# Reshaping a minibinder against a bacterial monooxygenase

A tryptophan on a β-strand was the most distinctive residue at this site on a bacterial antibiotic biosynthesis monooxygenase. Beside it ran a loop bearing leucine, serine, aspartate, proline and tyrosine in succession. Against this surface lay a helical minibinder of 92 residues. All structures and binding outcomes described here came from a prediction model, and none was measured.

Target sequence: MIVRTWHGCVPLEHSEGFAKHLERTGVEHSKSIPGNRGALVRREIQGEWAHFFLATYWQDLQSVKAFAGENYHVAVTYPDDEQFGLLSDPYVFQHVVEAISPL

Starting binder: SSEKIERLAEKLKRKLQKYLREEGGDLDENVIETIYKHLKQFLKMGPKLTGESFISFLEDTSIFPKRILARDKKLREFVKKVAEELAREANN

Backbone model:
Amino acid sequence: MIVRTWHGCVPLEHSEGFAKHLERTGVEHSKSIPGNRGALVRREIQGEWAHFFLATYWQDLQSVKAFAGENYHVAVTYPDDEQFGLLSDPYVFQHVVEAISPL
Amino acid sequence: SSEKIERLAEKLKRKLQKYLREEGGDLDENVIETIYKHLKQFLKMGPKLTGESFISFLEDTSIFPKRILARDKKLREFVKKVAEELAREANN
């Protein structure tokens, strides 16, 4: 299984709006792709910024490519991201992972 | 103004694209786009633009530019220099 981790931040005034936006875009889009195994969002307030971390889980690299394309190390972006003042990492981290404990 | 912000950020983008063509290194279009977006957001927030203030902003957000600029001191100094040049235009 592959975990794909994205990081971005928005000004605090946009924290709630961006949380909803991320749900409608990165989360729902990733969950719509065959081979997606889940999506988790973490938010952390630091100074004047709300930081967002999206972890998506994938059966294999083919499933990741179906979501992100052949250049799958580049973050997937959405047209309305800029209205929230998003500063995004252009690259994601990917790792092979396995369950240590049964769910 | 929004138009001035876009004009200044586009100038930075063009200078970084020239730097990529002439120097190469770890700079790519994704890094350039990221730095461009950081300048637009910096100018919207209203701090006075200087070479130092923009570099500090890039390094304080703990987003991608920090890890590239820490590894590529030549690029860091180039970005700082361009921001200093743009500051003369922005503040006049």
């Amino acid at each position: 299984m592959i975990v794909r981790t994205w990081h971005g931040c928005v000004p605090l005034e946009h924290s709630e709006g961006f949380a909803k936006h991320l749900e409608r875009t990165g989360v729902e889009h990733s969950k719509s792709i065959p081979g997606n195994r889940g999506a988790l969002v973490r938010r952390e307030i630091q100074g004047e910024w709300a930081h967002f971390f999206l972890a998506t889980y994938w059966q294999d690299l083919q499933s990741v490519k179906a979501f992100a394309g052949e250049n799958y190390h580049v973050a997937v972006t959405y047209p309305d991201d800029e209205q929230f003042g998003l500063l995004s990492d252009p690259y994601v981290f990917q790792h092979v992972v396995e369950a240590i404990s049964p769910l | 103004s929004s138009e001035k912000i876009e004009r200044l950020a586009e100038k930075l983008k063009r200078k970084l694209q020239k730097y990529l063509r002439e120097e190469g290194g770890d700079l790519d279009e994704n890094v350039i786009e990221t730095i461009y977006k950081h300048l637009k957001q910096f100018l919207k927030m209203g701090p006075k633009l200087t070479g130092e203030s923009f570099i500090s902003f890039l390094e304080d957000t703990s987003i991608f530019p920090k890890r590239i600029l820490a590894r590529d001191k030549k690029l860091r100094e180039f970005v700082k220099k361009v921001a200093e040049e743009l500051a003369r235009e922005a503040n006049n």

In the starting model, the binder's helix 2 followed the target loop, with Asn30 on Tyr91, Thr34 on Pro90, and His38 and Gln41 on Leu87. Binder residues Met45 and Phe57 met the tryptophan, Trp49, while Ile63 and Phe64 from helix 4 lay against the loop and the neighbouring strand. Each mutant was made from, and compared with, the best design up to that point, called the parent.

## N30D

The binder was altered by N30D, and its predicted grip on the target stayed much as it was. Asn30, in helix 2, had packed against the target's Tyr91. The similarly shaped aspartate did so too and also reached Val74. The new charge appeared to be tolerated without being useful, and the parent was kept.

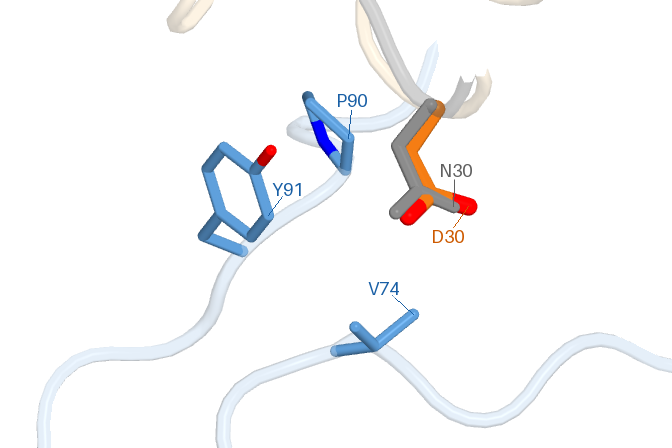
N30D beside target Val74, Pro90 and Tyr91, with the old side chain in gray, the new one in orange and target residues in blue. The close-ups each come from a single predicted structure, whose polar contacts are dashed; the text goes by what most predictions agree on, which may be fewer bonds.

## D28P, K40Q and F57I

Together, D28P, K40Q and F57I were expected to make binding weaker. Proline at loop position 28 still touched the target's Tyr91 but could not supply the aspartate's hydrogen bond. Gln40 gave up the lysine's salt bridge to target Glu82, and the smaller Ile57 kept target Trp49 while losing Leu87. The binder's Ile63 also changed partners. Any of these could have mattered, and the set was dropped.

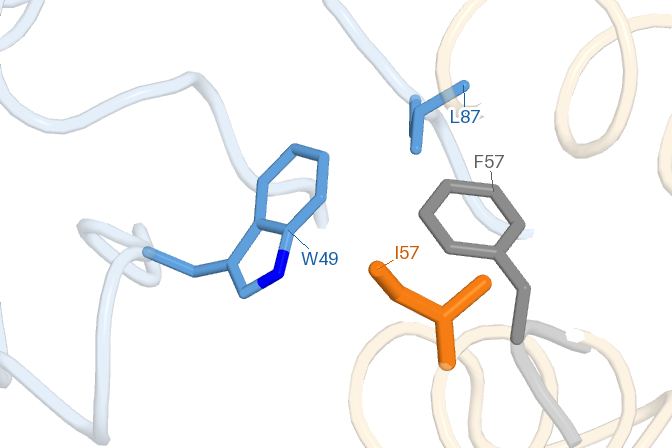
F57I with target Trp49 and Leu87.

## K37P and F57Y

With K37P and F57Y, the complex was predicted to form far less readily. The binder's Lys37 had only grazed target Leu87, whereas Phe57 had rested on both Trp49 and Leu87. The mutant could not be placed reliably, so it had no contacts to interpret. Proline lacks a backbone NH and may have disrupted helix 2, although this pair alone could not separate that from the tyrosine's effect. Neither was kept.

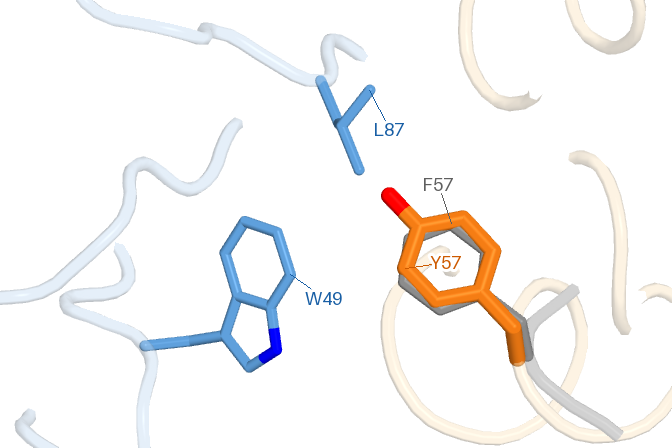
F57Y near target Trp49 and Leu87, with the mutant laid onto the parent's pose.

## T34S and H38E

On introducing T34S and H38E, predicted binding fell steeply. These residues sat a turn apart on helix 2, covering the target's Pro90 and Leu87 respectively, and without them the model found no convincing placement. Serine lacks threonine's methyl group, and glutamate puts a charge where a ring had met a leucine. Both plausibly suited this nonpolar stretch poorly, and the parent stood.

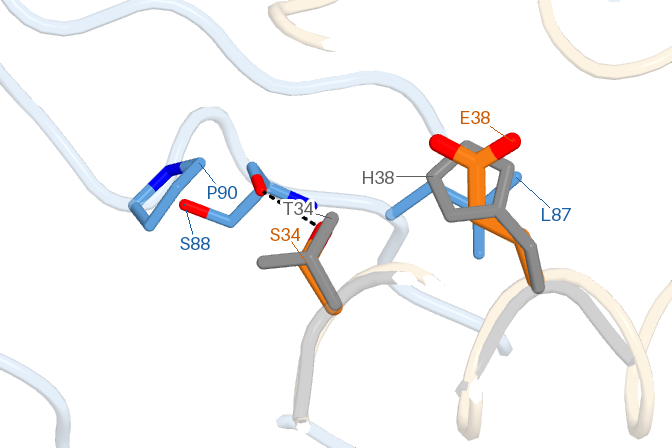
T34S and H38E with target Leu87, Ser88 and Pro90.

## Q41L and M45R

With Q41L and M45R, computed binding came out stronger than for the parent. Both lay in helix 2. Gln41 had packed only on the target's Leu87, but leucine also reached Pro11, Trp49 and Gly85. Arg45 left the methionine's place on Trp49, lay against Pro11 and formed a salt bridge with target Glu13.

The chemistry made sense, with a hydrocarbon filling a hydrophobic patch and a long basic side chain meeting an acid at its edge. The credit could not be divided, and both replacements were carried forward.

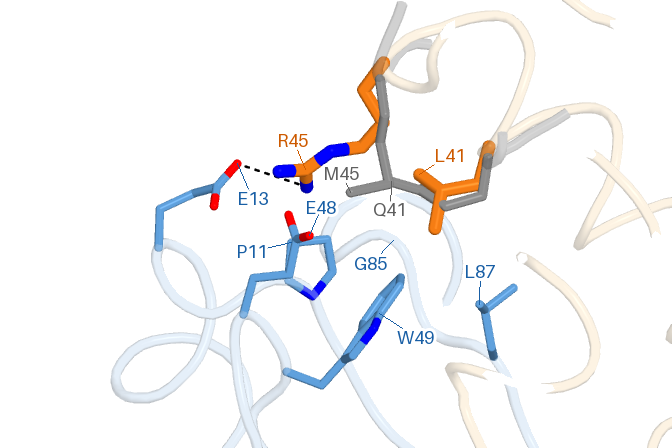
Q41L and M45R among target Pro11, Glu13, Glu48, Trp49, Gly85 and Leu87.

## I63H

The replacement I63H tightened the binder's modelled hold. Ile63, in helix 4, had packed on the target's His7, Gly8, Cys9 and Leu87. Histidine lay against His7 and Phe53 instead and made a backbone hydrogen bond to Asp89. Its neighbour Phe64 also gained a backbone bond to Asp89 and reached target Val92 and Phe93.

The salt bridges from binder Lys40 to Glu82 and from binder Arg67 to Asp89 disappeared, so neither seemed essential. The gain may have come from reseating this whole segment more than from the imidazole itself. This mutant became the parent.

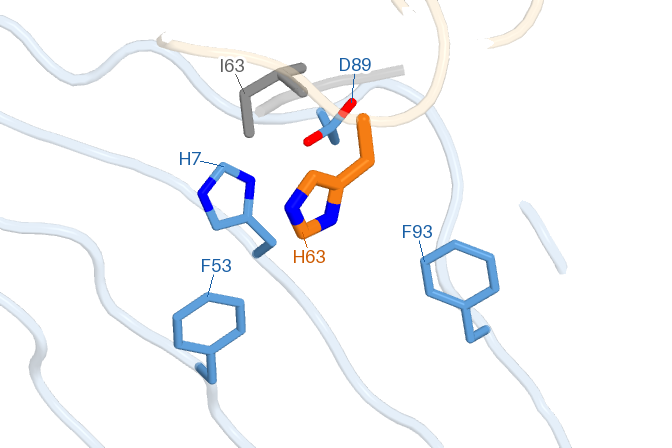
I63H with target His7, Phe53, Asp89 and Phe93, the old binder laid onto the new pose.

## F64N

F64N was expected to make binding neither stronger nor weaker. Asparagine kept the backbone bond to the target's Asp89 and the packing along Asp89, Pro90 and Tyr91. It lost the phenyl ring's reach to Val92 and Phe93 but hydrogen-bonded to the backbone of Tyr91. A polar bond apparently made up for the lost packing, and Phe64 stayed in the parent.

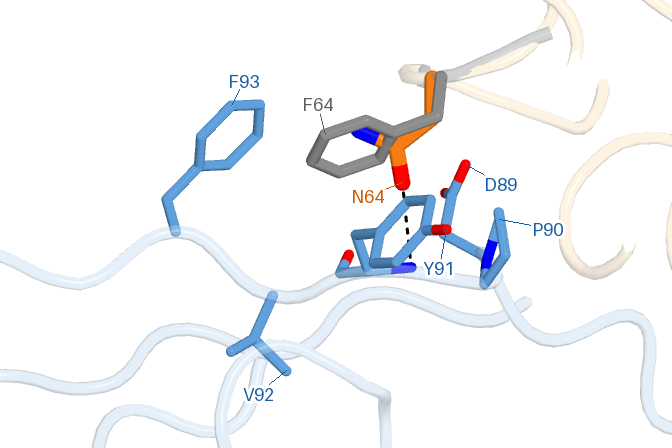
F64N along target Asp89, Pro90, Tyr91, Val92 and Phe93.

## D60T

When the binder underwent D60T, the modelled complex formed less readily. Asp60, in helix 3, had made a backbone hydrogen bond to the target's His51, whereas threonine merely brushed Gln46 and His51. A β-branched residue may have disturbed the local helix geometry, though such sparse contacts left the cause uncertain. The aspartate was retained.

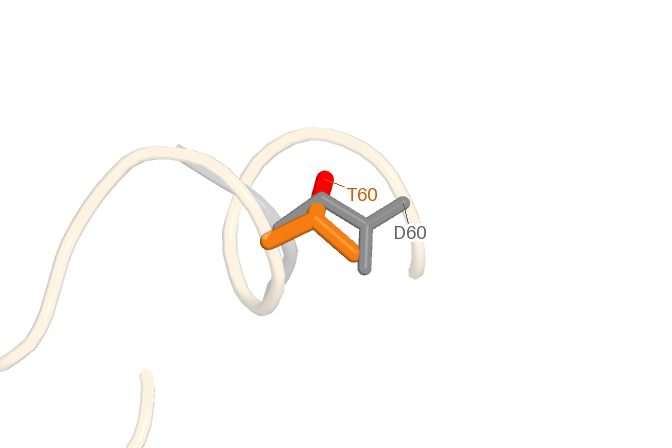
D60T, with no target residue close enough to be drawn.

## T34F and L41T

Predicted binding dropped sharply with T34F and L41T. Phe34 spread from the target's Pro90 onto Ser88 and Asp89, and Thr41 still met Trp49 and Leu87. Elsewhere, binder Thr61 lost Trp49, and binder Phe64 lost packing on Asp89 and Val92. The large ring may have pushed the binder out of register, or the smaller, more polar threonine may have covered the hydrophobic patch poorly. Both were discarded.

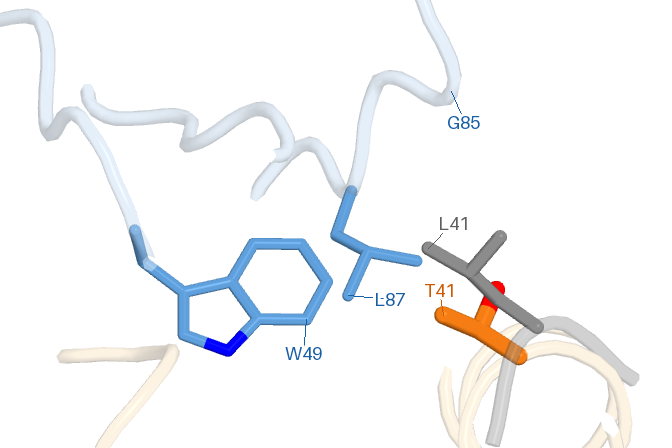
L41T with target Trp49, Gly85 and Leu87.

## H38F

With H38F alone, computed binding came out far weaker than for the parent. Phenylalanine kept the histidine's packing on target Leu87 and added Ser88, so the contacts did not explain the loss. The imidazole's smaller size or its polarity may have mattered beside the loop. His38 was kept.

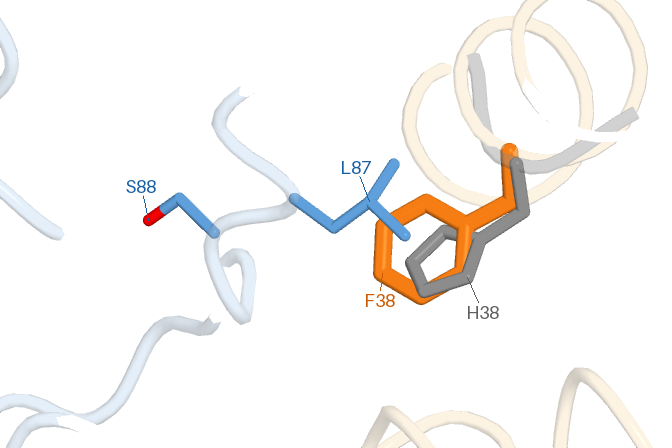
H38F against target Leu87 and Ser88.

## D28E

Lengthening a binder loop residue by D28E left the predicted grip about as it was. Glutamate preserved the hydrogen bond to the target's Tyr91, although the aspartate's packing on that residue was lost. Either carboxylate seemed able to serve, and the parent was unchanged.

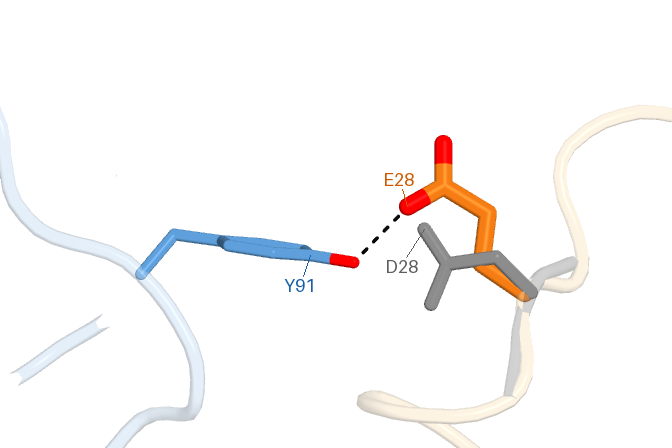
D28E with target Tyr91.

## V31L and D60G

There was reason to expect weaker binding from V31L with D60G. In helix 2, Val31 had scarcely reached the target's Pro90 and Tyr91, while leucine packed on Pro90. Gly60 lost the backbone bond to target His51. The whole pose shifted, with binder Asn30 leaving Tyr91 for Val74, Ala75 and Pro90, and binder Leu41 losing Leu87.

Added bulk at 31 could have caused the displacement, though the result also agreed with the earlier cost of replacing Asp60. Neither replacement was retained.

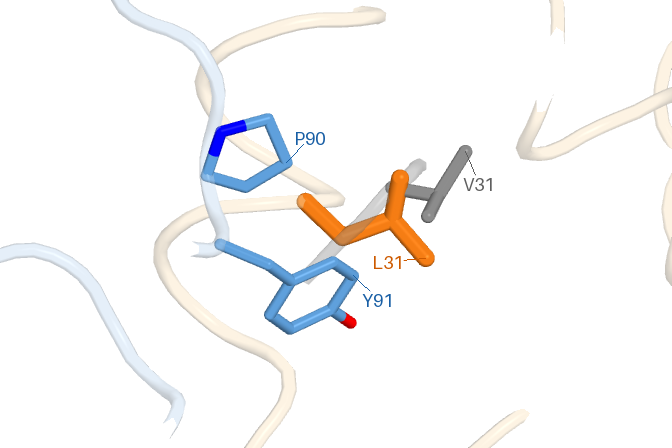
V31L beside target Pro90 and Tyr91.

## T61F and F64Y

Given T61F and F64Y, the complex was predicted to form much less readily. Thr61, in helix 3, had fitted among the target's Cys9, Trp49 and Leu87, and phenylalanine exchanged Leu87 for His51. Tyr64 held only Pro90 and Tyr91, losing Val92, Phe93 and the backbone bond to Asp89. A new hydrogen bond from binder Ser62 to Asp89 did not compensate. Extra bulk at one or both positions probably unseated the segment, and the pair was dropped.

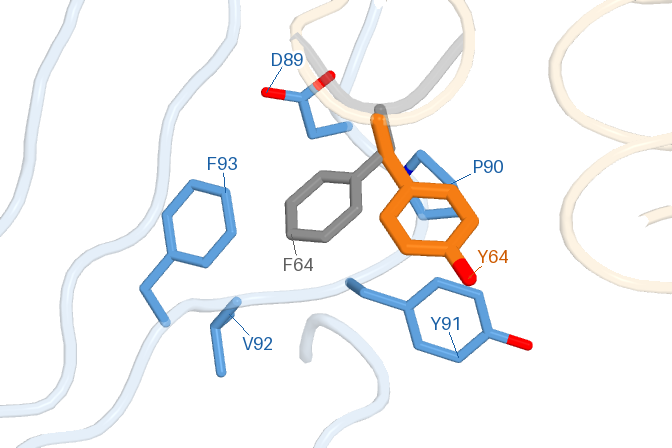
F64Y along target Asp89, Pro90, Tyr91, Val92 and Phe93.

## H63I, F64N and P65L

Under H63I, F64N and P65L, predicted binding went up. The restored Ile63 kept the histidine's contacts with target His7 and Phe53 and its backbone bond to Asp89, and added Phe93. Asn64 again gave up Val92 and Phe93 while bonding to the backbones or side chains of Asp89 and Tyr91 through the same interactions as before. Leu65 made no lasting contact, where proline had made only glancing ones. Binder Ser62 gained a hydrogen bond to Asp89, and Leu41 regained target Gly85.

F64N alone had been neutral, and histidine had earlier outperformed isoleucine, so context evidently mattered. Ile63 may have covered the surface vacated by Phe64, or removing the proline may have freed the backbone. All three passed into the new parent.

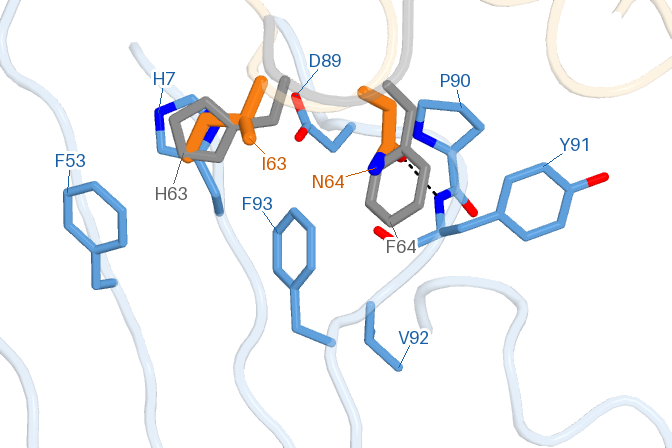
H63I and F64N with target His7, Phe53, Asp89, Pro90, Tyr91, Val92 and Phe93.

## F57Y

With F57Y by itself, modelled binding came out about equal to the parent's. Tyrosine packed on the target's Trp49 and Leu87 just as phenylalanine had, and binder Asp60 regained its backbone bond to His51. This tolerance pointed to K37P as the likelier cause of the earlier collapse, though the parent had since changed. Phe57 remained.

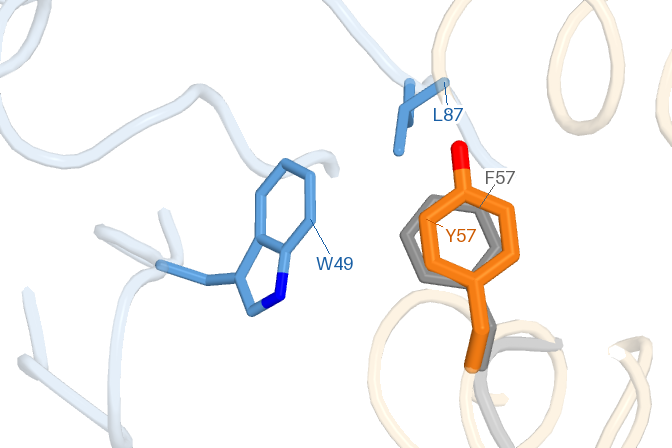
F57Y against target Trp49 and Leu87.

## R45I, I63R and R67Q

The binder was altered by R45I, I63R and R67Q, and its predicted hold loosened. Ile45 packed on the target's Pro11 and Trp49 but forfeited the salt bridge to Glu13. Arg63 gained a salt bridge to Asp89 while losing Phe53, and neighbouring Asn64 lost its backbone bond to Asp89. Position 67 only skimmed target Phe93 either way. The new ion pair seemingly did not repay these losses, and the set was dropped.

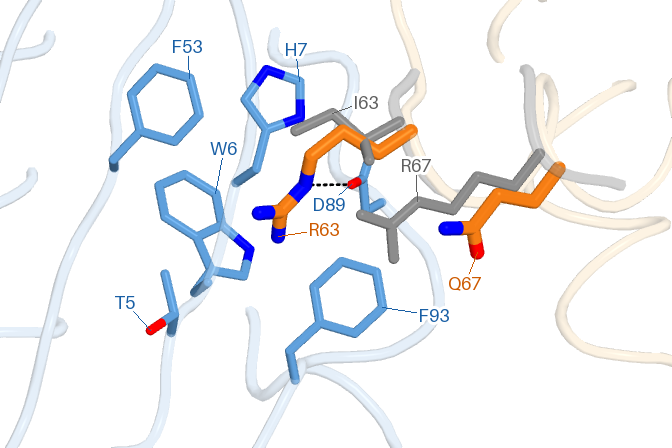
I63R and R67Q with target Thr5, Trp6, His7, Phe53, Asp89 and Phe93.

## I63L

I63L was expected to leave binding essentially unchanged. Leucine reproduced the packing on the target's His7, Phe53 and Phe93 and the backbone bond to Asp89. The exact branching appeared unimportant here, and Ile63 was kept.

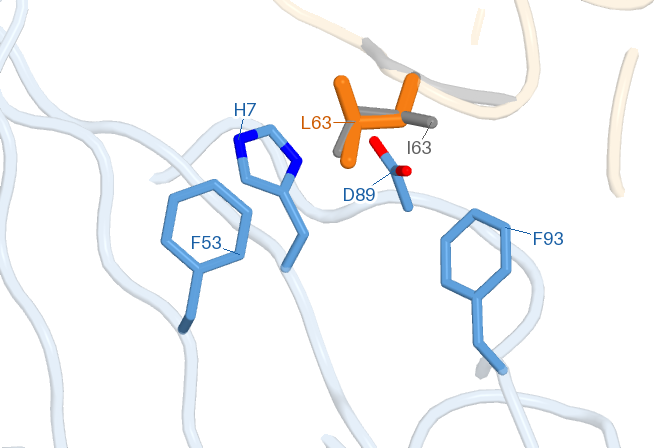
I63L with target His7, Phe53, Asp89 and Phe93.

## The final design

The best design overall came from the H63I, F64N and P65L mutant. It differed from the start by Q41L, M45R, F64N and P65L, position 63 having returned to isoleucine. It was predicted to bind far better than the starting design, with a confidently modelled interface.

Final binder: SSEKIERLAEKLKRKLQKYLREEGGDLDENVIETIYKHLKLFLKRGPKLTGESFISFLEDTSINLKRILARDKKLREFVKKVAEELAREANN

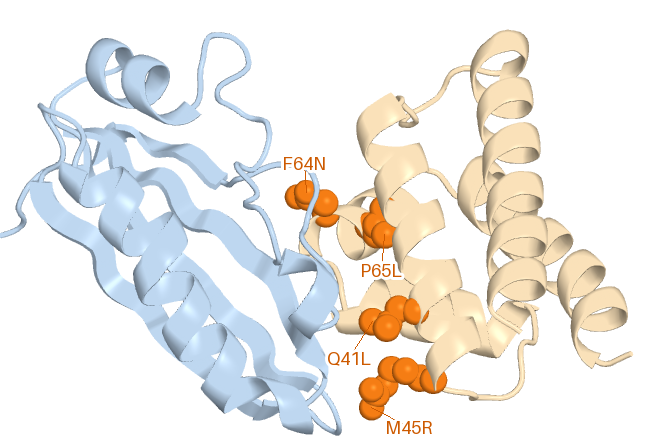
The final complex, with the target in pale blue, the binder in pale orange and side chains that differ from the start as orange spheres.

## What this target wants from a binder

The predictions favored hydrophobic cover over the target's Trp49 and Leu87, supplied by leucine at binder position 41, phenylalanine or tyrosine at 57 and a compact threonine at 61. At the edge, arginine at 45 suited target Glu13. Along the target loop, they favored keeping His38 on Leu87 and Thr34 on Pro90, with Asp or Glu at 28 and Asn or Asp at 30 beside Tyr91.

They also favored backbone hydrogen bonds from binder positions 63 and 64 to target Asp89. In the final setting, isoleucine or leucine at 63 fitted against target His7, Phe53 and Phe93, while asparagine at 64 bonded to the Tyr91 backbone, with leucine following at 65.

The clearest things to avoid, by prediction, were phenylalanine at binder position 38 and threonine in place of Asp60. Proline within helix 2 and added bulk at 31, 34 or 61 were also suspect, though tested only in combination. Touching more of this target did not by itself improve predicted binding.